The target is a Roadblock/LAMTOR2 domain-containing protein from the bacterium Marinobacter, possibly just one domain of the full protein. The site combines a helical face, carrying both charged and small side chains, with a nearby strand and the loop that follows it.

Target sequence: MQATVKQANSNVVDQFSEACQATLDRLLGNNSACVFASVTTLDGRSLAFTAKNDAIRSSRVAALGCSLMSLSEAFSREILQSQCSHNVIATSHGSIITVRLPCKQHQFALSVCVDRSENLAMALRMTLDAAQALADTIDN

The binder is a nanobody, numbered sequentially along its chain, and it starts as: DVQLQESGGGLVQAGGSLRLSCAASGSISRINGMGWWRQAPGKEREFVARIGRGRITYLADSVKGRFTISIDSAENTLALQMNRLKPEDTAVYYCFANSGVLYWGQGTQVTVSS

The nanobody's CDR2 loop lies against the target's helix around Glu18 and Ala22, while CDR3 reaches from the target's Asp25 to its strand at Thr50 and Ala51. Every structure here is computed, and every change in binding is a model's prediction, not a measurement. Each variant is compared with the parent sequence, meaning the best design so far.

The first variant is R53N/V101I. In CDR2, Arg53 hydrogen-bonds through its backbone to the target's Glu18, and in CDR3, Val101 rests against the target's Asn53 and Asp54. The pair ranks lower, and the model cannot place it reliably. Losing a positive charge near Glu18 or crowding the target's loop could each be responsible.

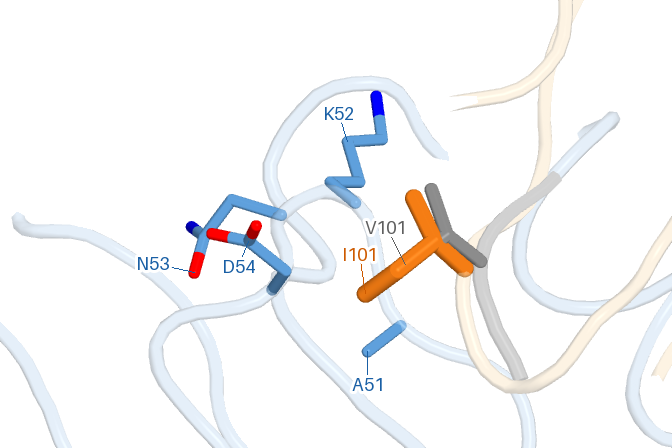
V101I beside target residues Ala51 to Asp54, with the old side chain in gray, the new one in orange and the target's residues in blue. Each close-up shows one of several predicted models, with close polar atoms joined by dashes; only those that persist from model to model count as bonds in the text.

G52E/I56T changes CDR2, where Gly52 only grazes the target's Glu18 and Ile56 packs against it. The result is a large predicted loss, with no dependable pose. A glutamate in place of glycine adds bulk and negative charge beside an acidic residue, a plausible cause, though the smaller threonine may contribute.

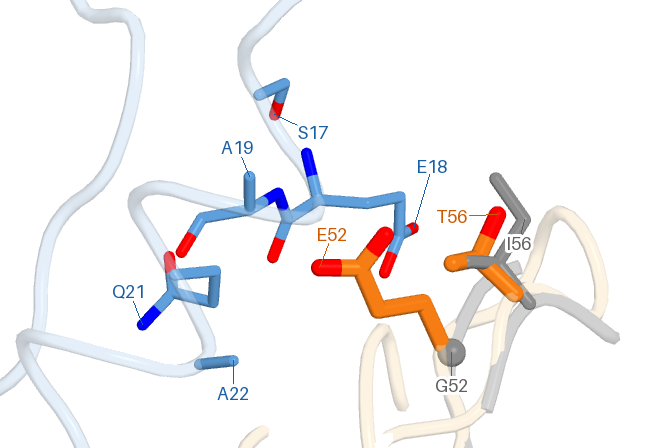
G52E/I56T laid onto the parent's pose, near the target's Glu18, Ala19 and Ala22.

In G54E/F96Y, the outgoing Gly54 of CDR2 has no consistent contact, while Phe96 of CDR3 packs against the target's Asp25. This variant ranks far higher and becomes the parent sequence. Tyr96 keeps the packing and adds a hydrogen bond to Asp25, and the backbones of Glu54 and Ile56 now bond to the target's Glu18. Giving the aspartate a hydroxyl partner is an appealing explanation, but the two substitutions share the credit. The gain comes even though Glu54 sits near a like charge, Arg50 loses its salt bridge to Glu18, and Leu102 slips off Asp25.

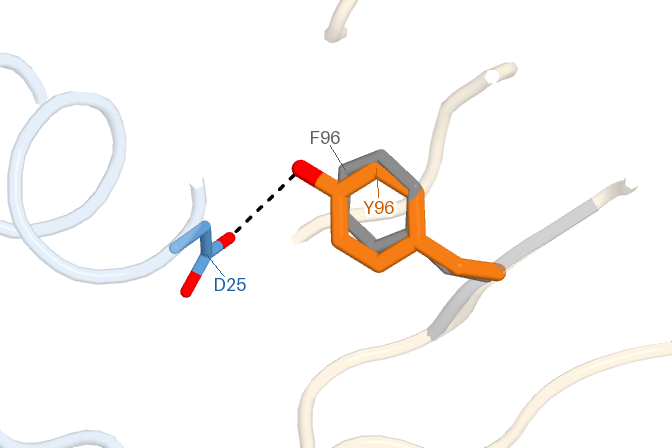
F96Y next to the target's Asp25.

N98A/V101S shrinks two CDR3 residues. Asn98 hydrogen-bonds to the target's Asp25 and Thr50, linking helix and strand, and Val101 lies on the target's loop. The variant falls far down the ranking and has no trustworthy pose. Alanine cannot make the amide's hydrogen bonds, and serine offers less packing surface, so both may matter.

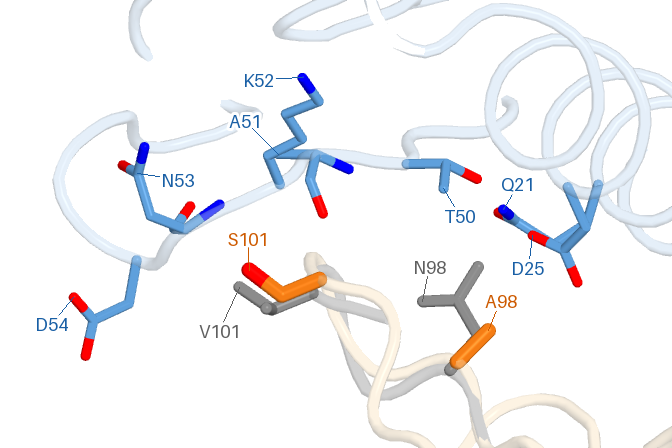
N98A/V101S overlaid on the parent's pose, with the target's Asp25, Thr50, Asn53 and Asp54.

Y58M/V101L replaces Tyr58, which covers the target's Ala19 and Ala22 and bonds to the Ala19 backbone, along with Val101 at the target's loop. A large loss is predicted, and the binder's placement is uncertain. Isoleucine, serine and leucine at position 101 have now all appeared in losing variants, hinting that valine fits closely, although each came with another change.

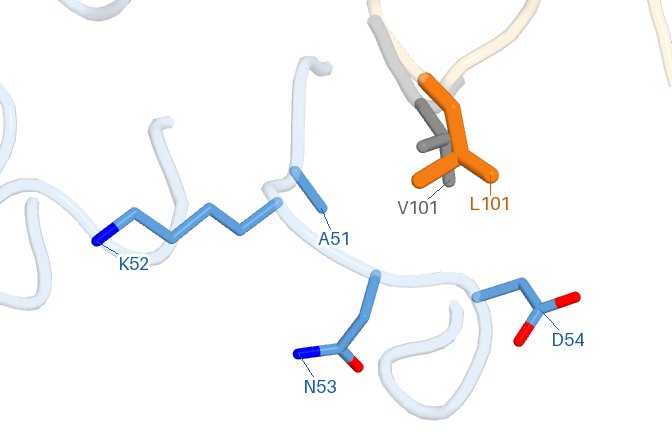
V101L beside the target's Ala51, Lys52, Asn53 and Asp54.

R50D/I56F alters Arg50 in CDR2, which forms a salt bridge with the target's Asp25 and packs on Gln21 and Ala22, and Ile56, which contacts the target's Glu18. It ranks far lower, without a reliable structure. The charge reversal probably sets an aspartate against an already acidic helix, and the larger ring at position 56 may also fit poorly.

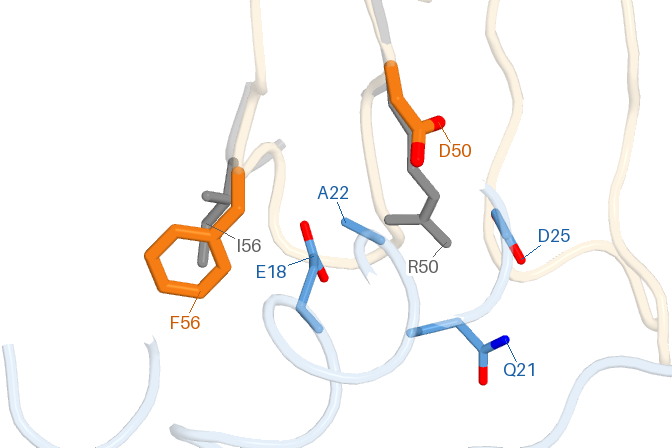
R50D/I56F placed on the parent's pose, facing the target's Glu18, Gln21, Ala22 and Asp25.

R50F/Y58V also takes away the Arg50 salt bridge to the target's Asp25, together with the ring that Tyr58 lays over the target's Ala19 and Ala22. The ranking is essentially unchanged, and the parent sequence stays. Phe50 spreads across the target's Glu18, Gln21 and Ala22, Val58 still reaches Ala22, and Asn98 trades its bond to Thr50 for one to the backbone of the target's Phe49. The salt bridge thus seems dispensable in this combination, perhaps because a large side chain still covers the helix.

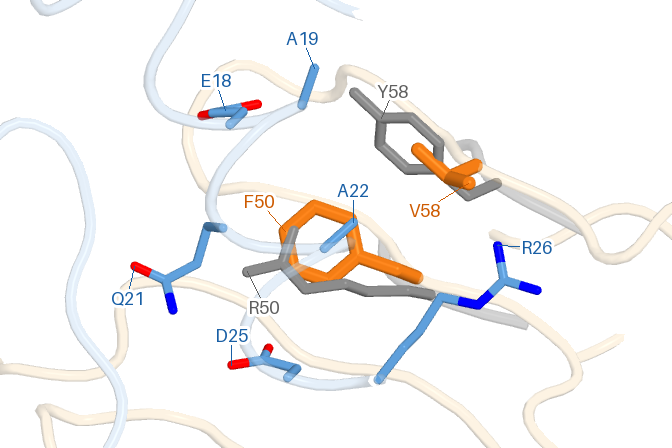
R50F/Y58V along the target's helix, including Glu18, Ala19, Gln21, Ala22 and Asp25.

Next is E54R/N98D. Glu54 bonds through its backbone to the target's Glu18, and Asn98 bridges the target's Asp25 and Thr50. This brings a large predicted loss and no settled pose. Arginine looks like a natural partner for Glu18, but aspartate at position 98 swaps a hydrogen-bond donor for a negative charge beside Asp25, which could outweigh any benefit.

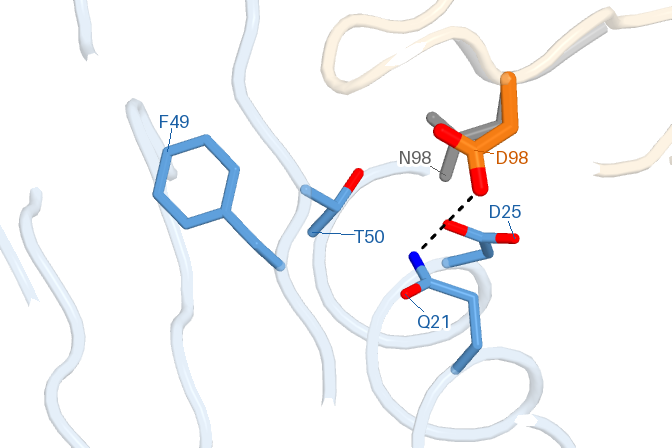
N98D among the target's Gln21, Asp25, Phe49 and Thr50.

E54T/Y96F removes the binder's negative charge near the target's Glu18 and the tyrosine hydroxyl that bonds to the target's Asp25. The variant ranks lower. Thr54 keeps the backbone bond to Glu18 and adds side-chain bonding and packing, but Ile56 loses its hold on that residue, and Phe96 only packs against Asp25. This supports a role for the hydroxyl without isolating it.

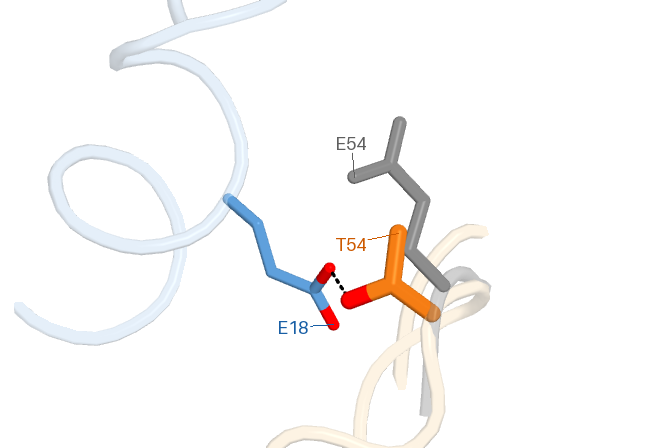
E54T beside the target's Glu18.

N32S/G100K changes Asn32 in CDR1, which touches the target's Gln21, and Gly100 in CDR3, which pairs backbone to backbone with the target's Ala51. The predicted loss is large, and the model finds no convincing arrangement. Glycine may allow a close approach or a backbone shape that lysine disfavors, though the shortened residue 32 could play a part.

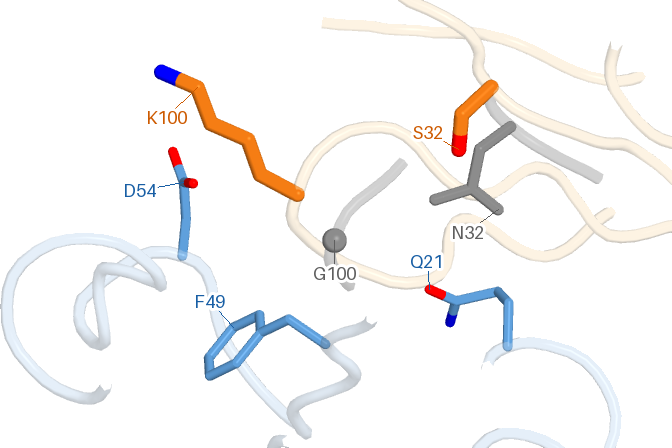
N32S/G100K with the target's Gln21, Phe49 and Asp54.

N32M/I56H replaces the same Asn32 at the target's Gln21, plus Ile56, which packs on and backbone-bonds to the target's Glu18. It ranks below the parent. Met32 only brushes the target's Gln21 and Phe49, while His56 packs on Glu18 and hydrogen-bonds to it. These modest shifts do not clearly explain the drop.

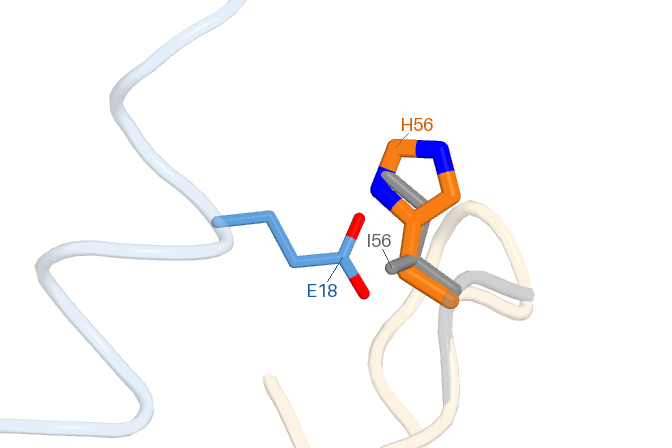
I56H next to the target's Glu18.

E54R/L102R introduces arginines at Glu54, near the target's Glu18, and at Leu102 in CDR3, which packs on the target's Thr50 and pairs with the Ala51 backbone. The variant ranks far lower, with its pose unresolved. Position 102 lies near the target's Leu28, where a charged group may be hard to bury, but Arg54 has now appeared in two large losses and is also suspect.

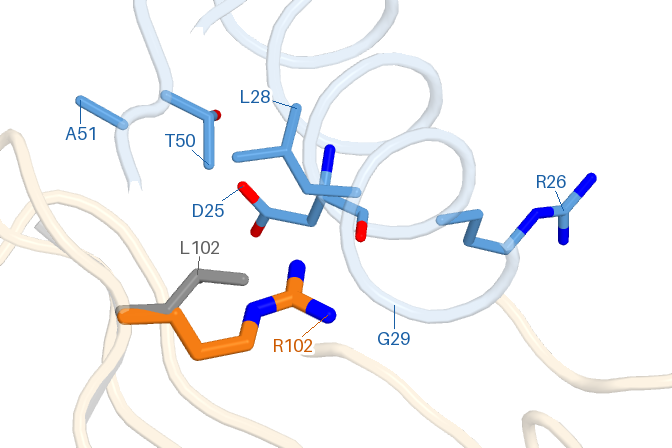
L102R superimposed on the parent's pose, near the target's Asp25, Leu28, Thr50 and Ala51.

E54Y/N98L exchanges Glu54, by the target's Glu18, and Asn98, the link between the target's Asp25 and Thr50. The model predicts a large loss and gives no firm placement. Leucine is close to asparagine in size but cannot hydrogen-bond through its side chain, suggesting that filling the space is not enough. The tyrosine's effect cannot be separated out.

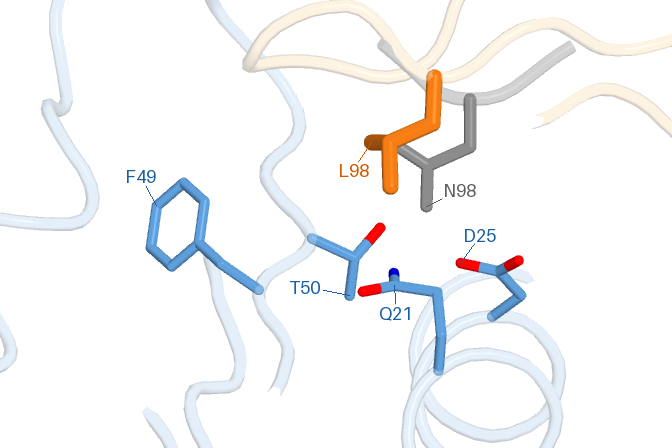
N98L among the target's Gln21, Asp25, Phe49 and Thr50.

R50G/Y96K changes two partners of the target's Asp25: the salt-bridging Arg50 and the hydrogen-bonding Tyr96. It lands far below the parent, with no reliable pose. Lysine could in principle pair with the aspartate, but the variant gives up both a long side chain and a ring, probably leaving the helix poorly covered.

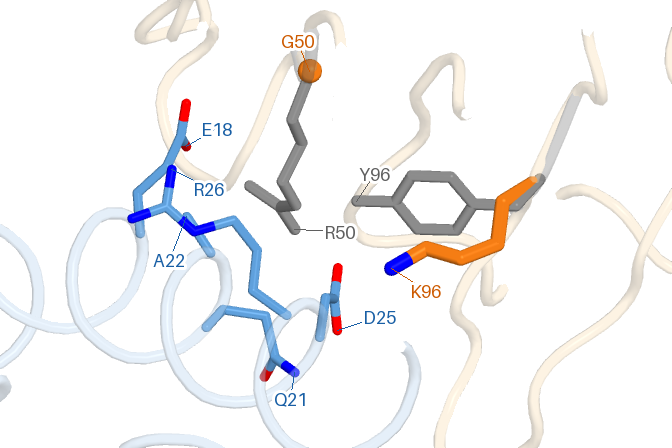
R50G/Y96K laid onto the parent's pose, opposite the target's Glu18, Gln21, Ala22, Asp25 and Arg26.

Y58Q/L102M replaces Tyr58, over the target's Ala19 and Ala22, and Leu102, against the target's Thr50 and Ala51. This is a predicted gain, and the variant becomes the parent sequence. Gln58 touches just Ala22, while Met102 keeps the backbone pairing with Ala51 and packs on the target's Asp25 and Leu28. Elsewhere, Arg50 regains its salt bridge to Glu18 but leaves Gln21, Arg53 bonds to the target's Ser17, Trp104 meets the target's Gly29, and Glu54 disengages from Glu18. Flexible methionine may fit better between helix and strand, or the slimmer glutamine may let CDR2 resettle.

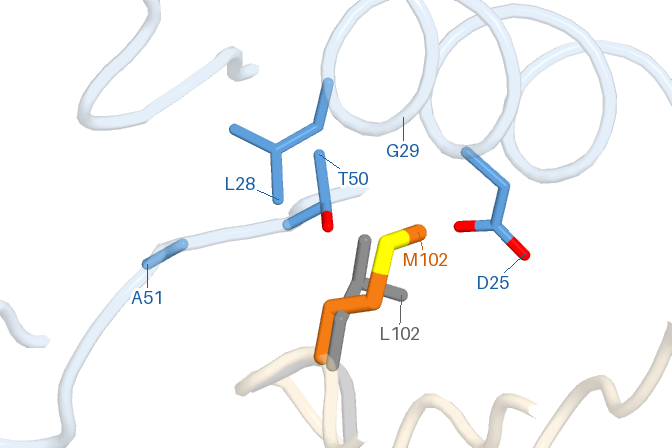
L102M with the target's Asp25, Leu28, Gly29, Thr50 and Ala51.

Y96K/G100P alters Tyr96, bonded to the target's Asp25, and Gly100, paired with the target's Ala51. A large predicted loss follows, and the complex cannot be modelled with confidence. Proline restricts the backbone and lacks an amide hydrogen, so it may disrupt the strand pairing, while lysine again removes the ring at position 96.

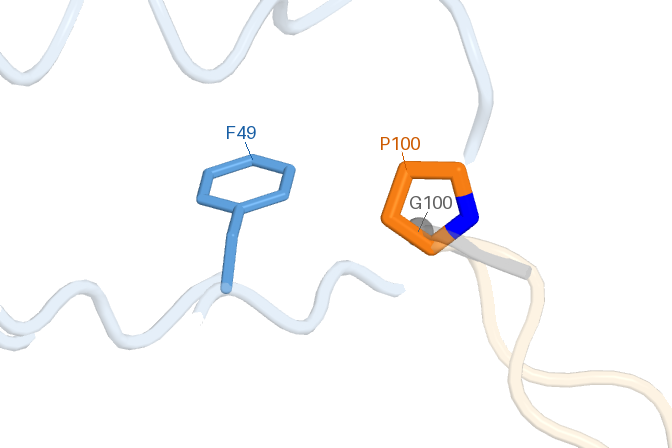
G100P overlaid on the parent's pose, near the target's Phe49.

R53K/N98Q keeps the chemical class of both residues. Arg53 bonds to the target's Ser17 and Glu18, and Asn98 to the target's Asp25 and Thr50. The variant ranks lower. Lys53 keeps the backbone bond to Glu18 but loses Ser17. Gln98 preserves the bonds to Asp25 and Thr50 and spreads onto the target's Gln21, which Asn32 no longer touches. Retaining an amide may be why this loss is milder than others involving position 98.

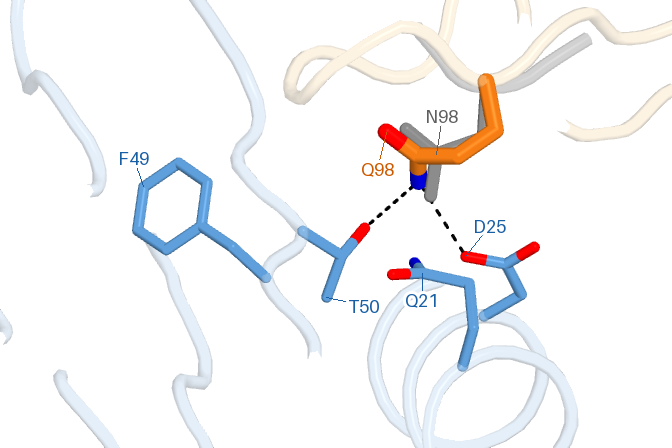
N98Q among the target's Gln21, Asp25, Phe49 and Thr50.

Y96P/N98V replaces Tyr96 and Asn98, the CDR3 residues that hydrogen-bond to the target's Asp25. It ranks far lower and yields no credible pose. Neither new side chain can donate a hydrogen bond, and proline may also distort the base of the loop.

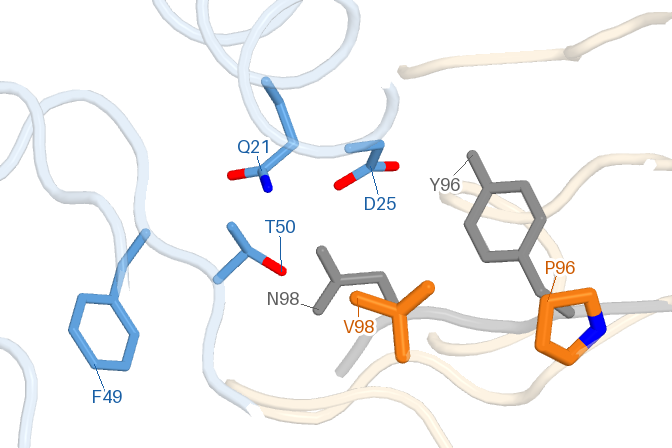
Y96P/N98V placed on the parent's pose, with the target's Gln21, Asp25, Phe49 and Thr50.

The best design overall carries G54E/Y58Q/F96Y/L102M. It ranks far higher than the starting nanobody, and its predicted interface is moderately confident.

Final sequence: DVQLQESGGGLVQAGGSLRLSCAASGSISRINGMGWWRQAPGKEREFVARIGRERITQLADSVKGRFTISIDSAENTLALQMNRLKPEDTAVYYCYANSGVMYWGQGTQVTVSS

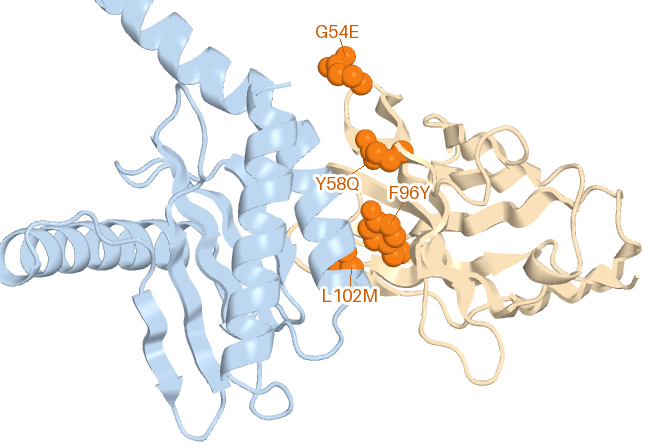
The whole final complex, with the target in pale blue, the binder in pale orange and the side chains that differ from the start as orange spheres.

The predictions favor a binder that surrounds the target's Asp25 with packing and hydrogen-bond donors: a tyrosine ring at position 96 and a short, neutral amide at 98 that also reaches the target's Thr50. Along the target's strand and loop, they favor Gly100 and Val101, followed by a flexible hydrophobic residue such as Met102 that pairs with the Ala51 backbone and packs on Leu28.

On the helix, position 50 appears to need a large side chain, either arginine for the target's acidic residues or phenylalanine for coverage. Arg53 and Ile56 remain the preferred partners around the target's Ser17 and Glu18, while position 58 can do without its ring. The binder's framework residues Trp37, Phe47 and Trp104, never varied here, cover the helix around the target's Arg26 and Gly29.

The predictions argue against acidic residues at binder positions 50, 52 and 98, nonpolar ones at 98, lysine or proline at 96 and 100, and arginine at 54 or 102. Because every variant changes two positions at once, these preferences are inferences from pairs, with the strongest support where a pattern repeats, as it does at Asn98.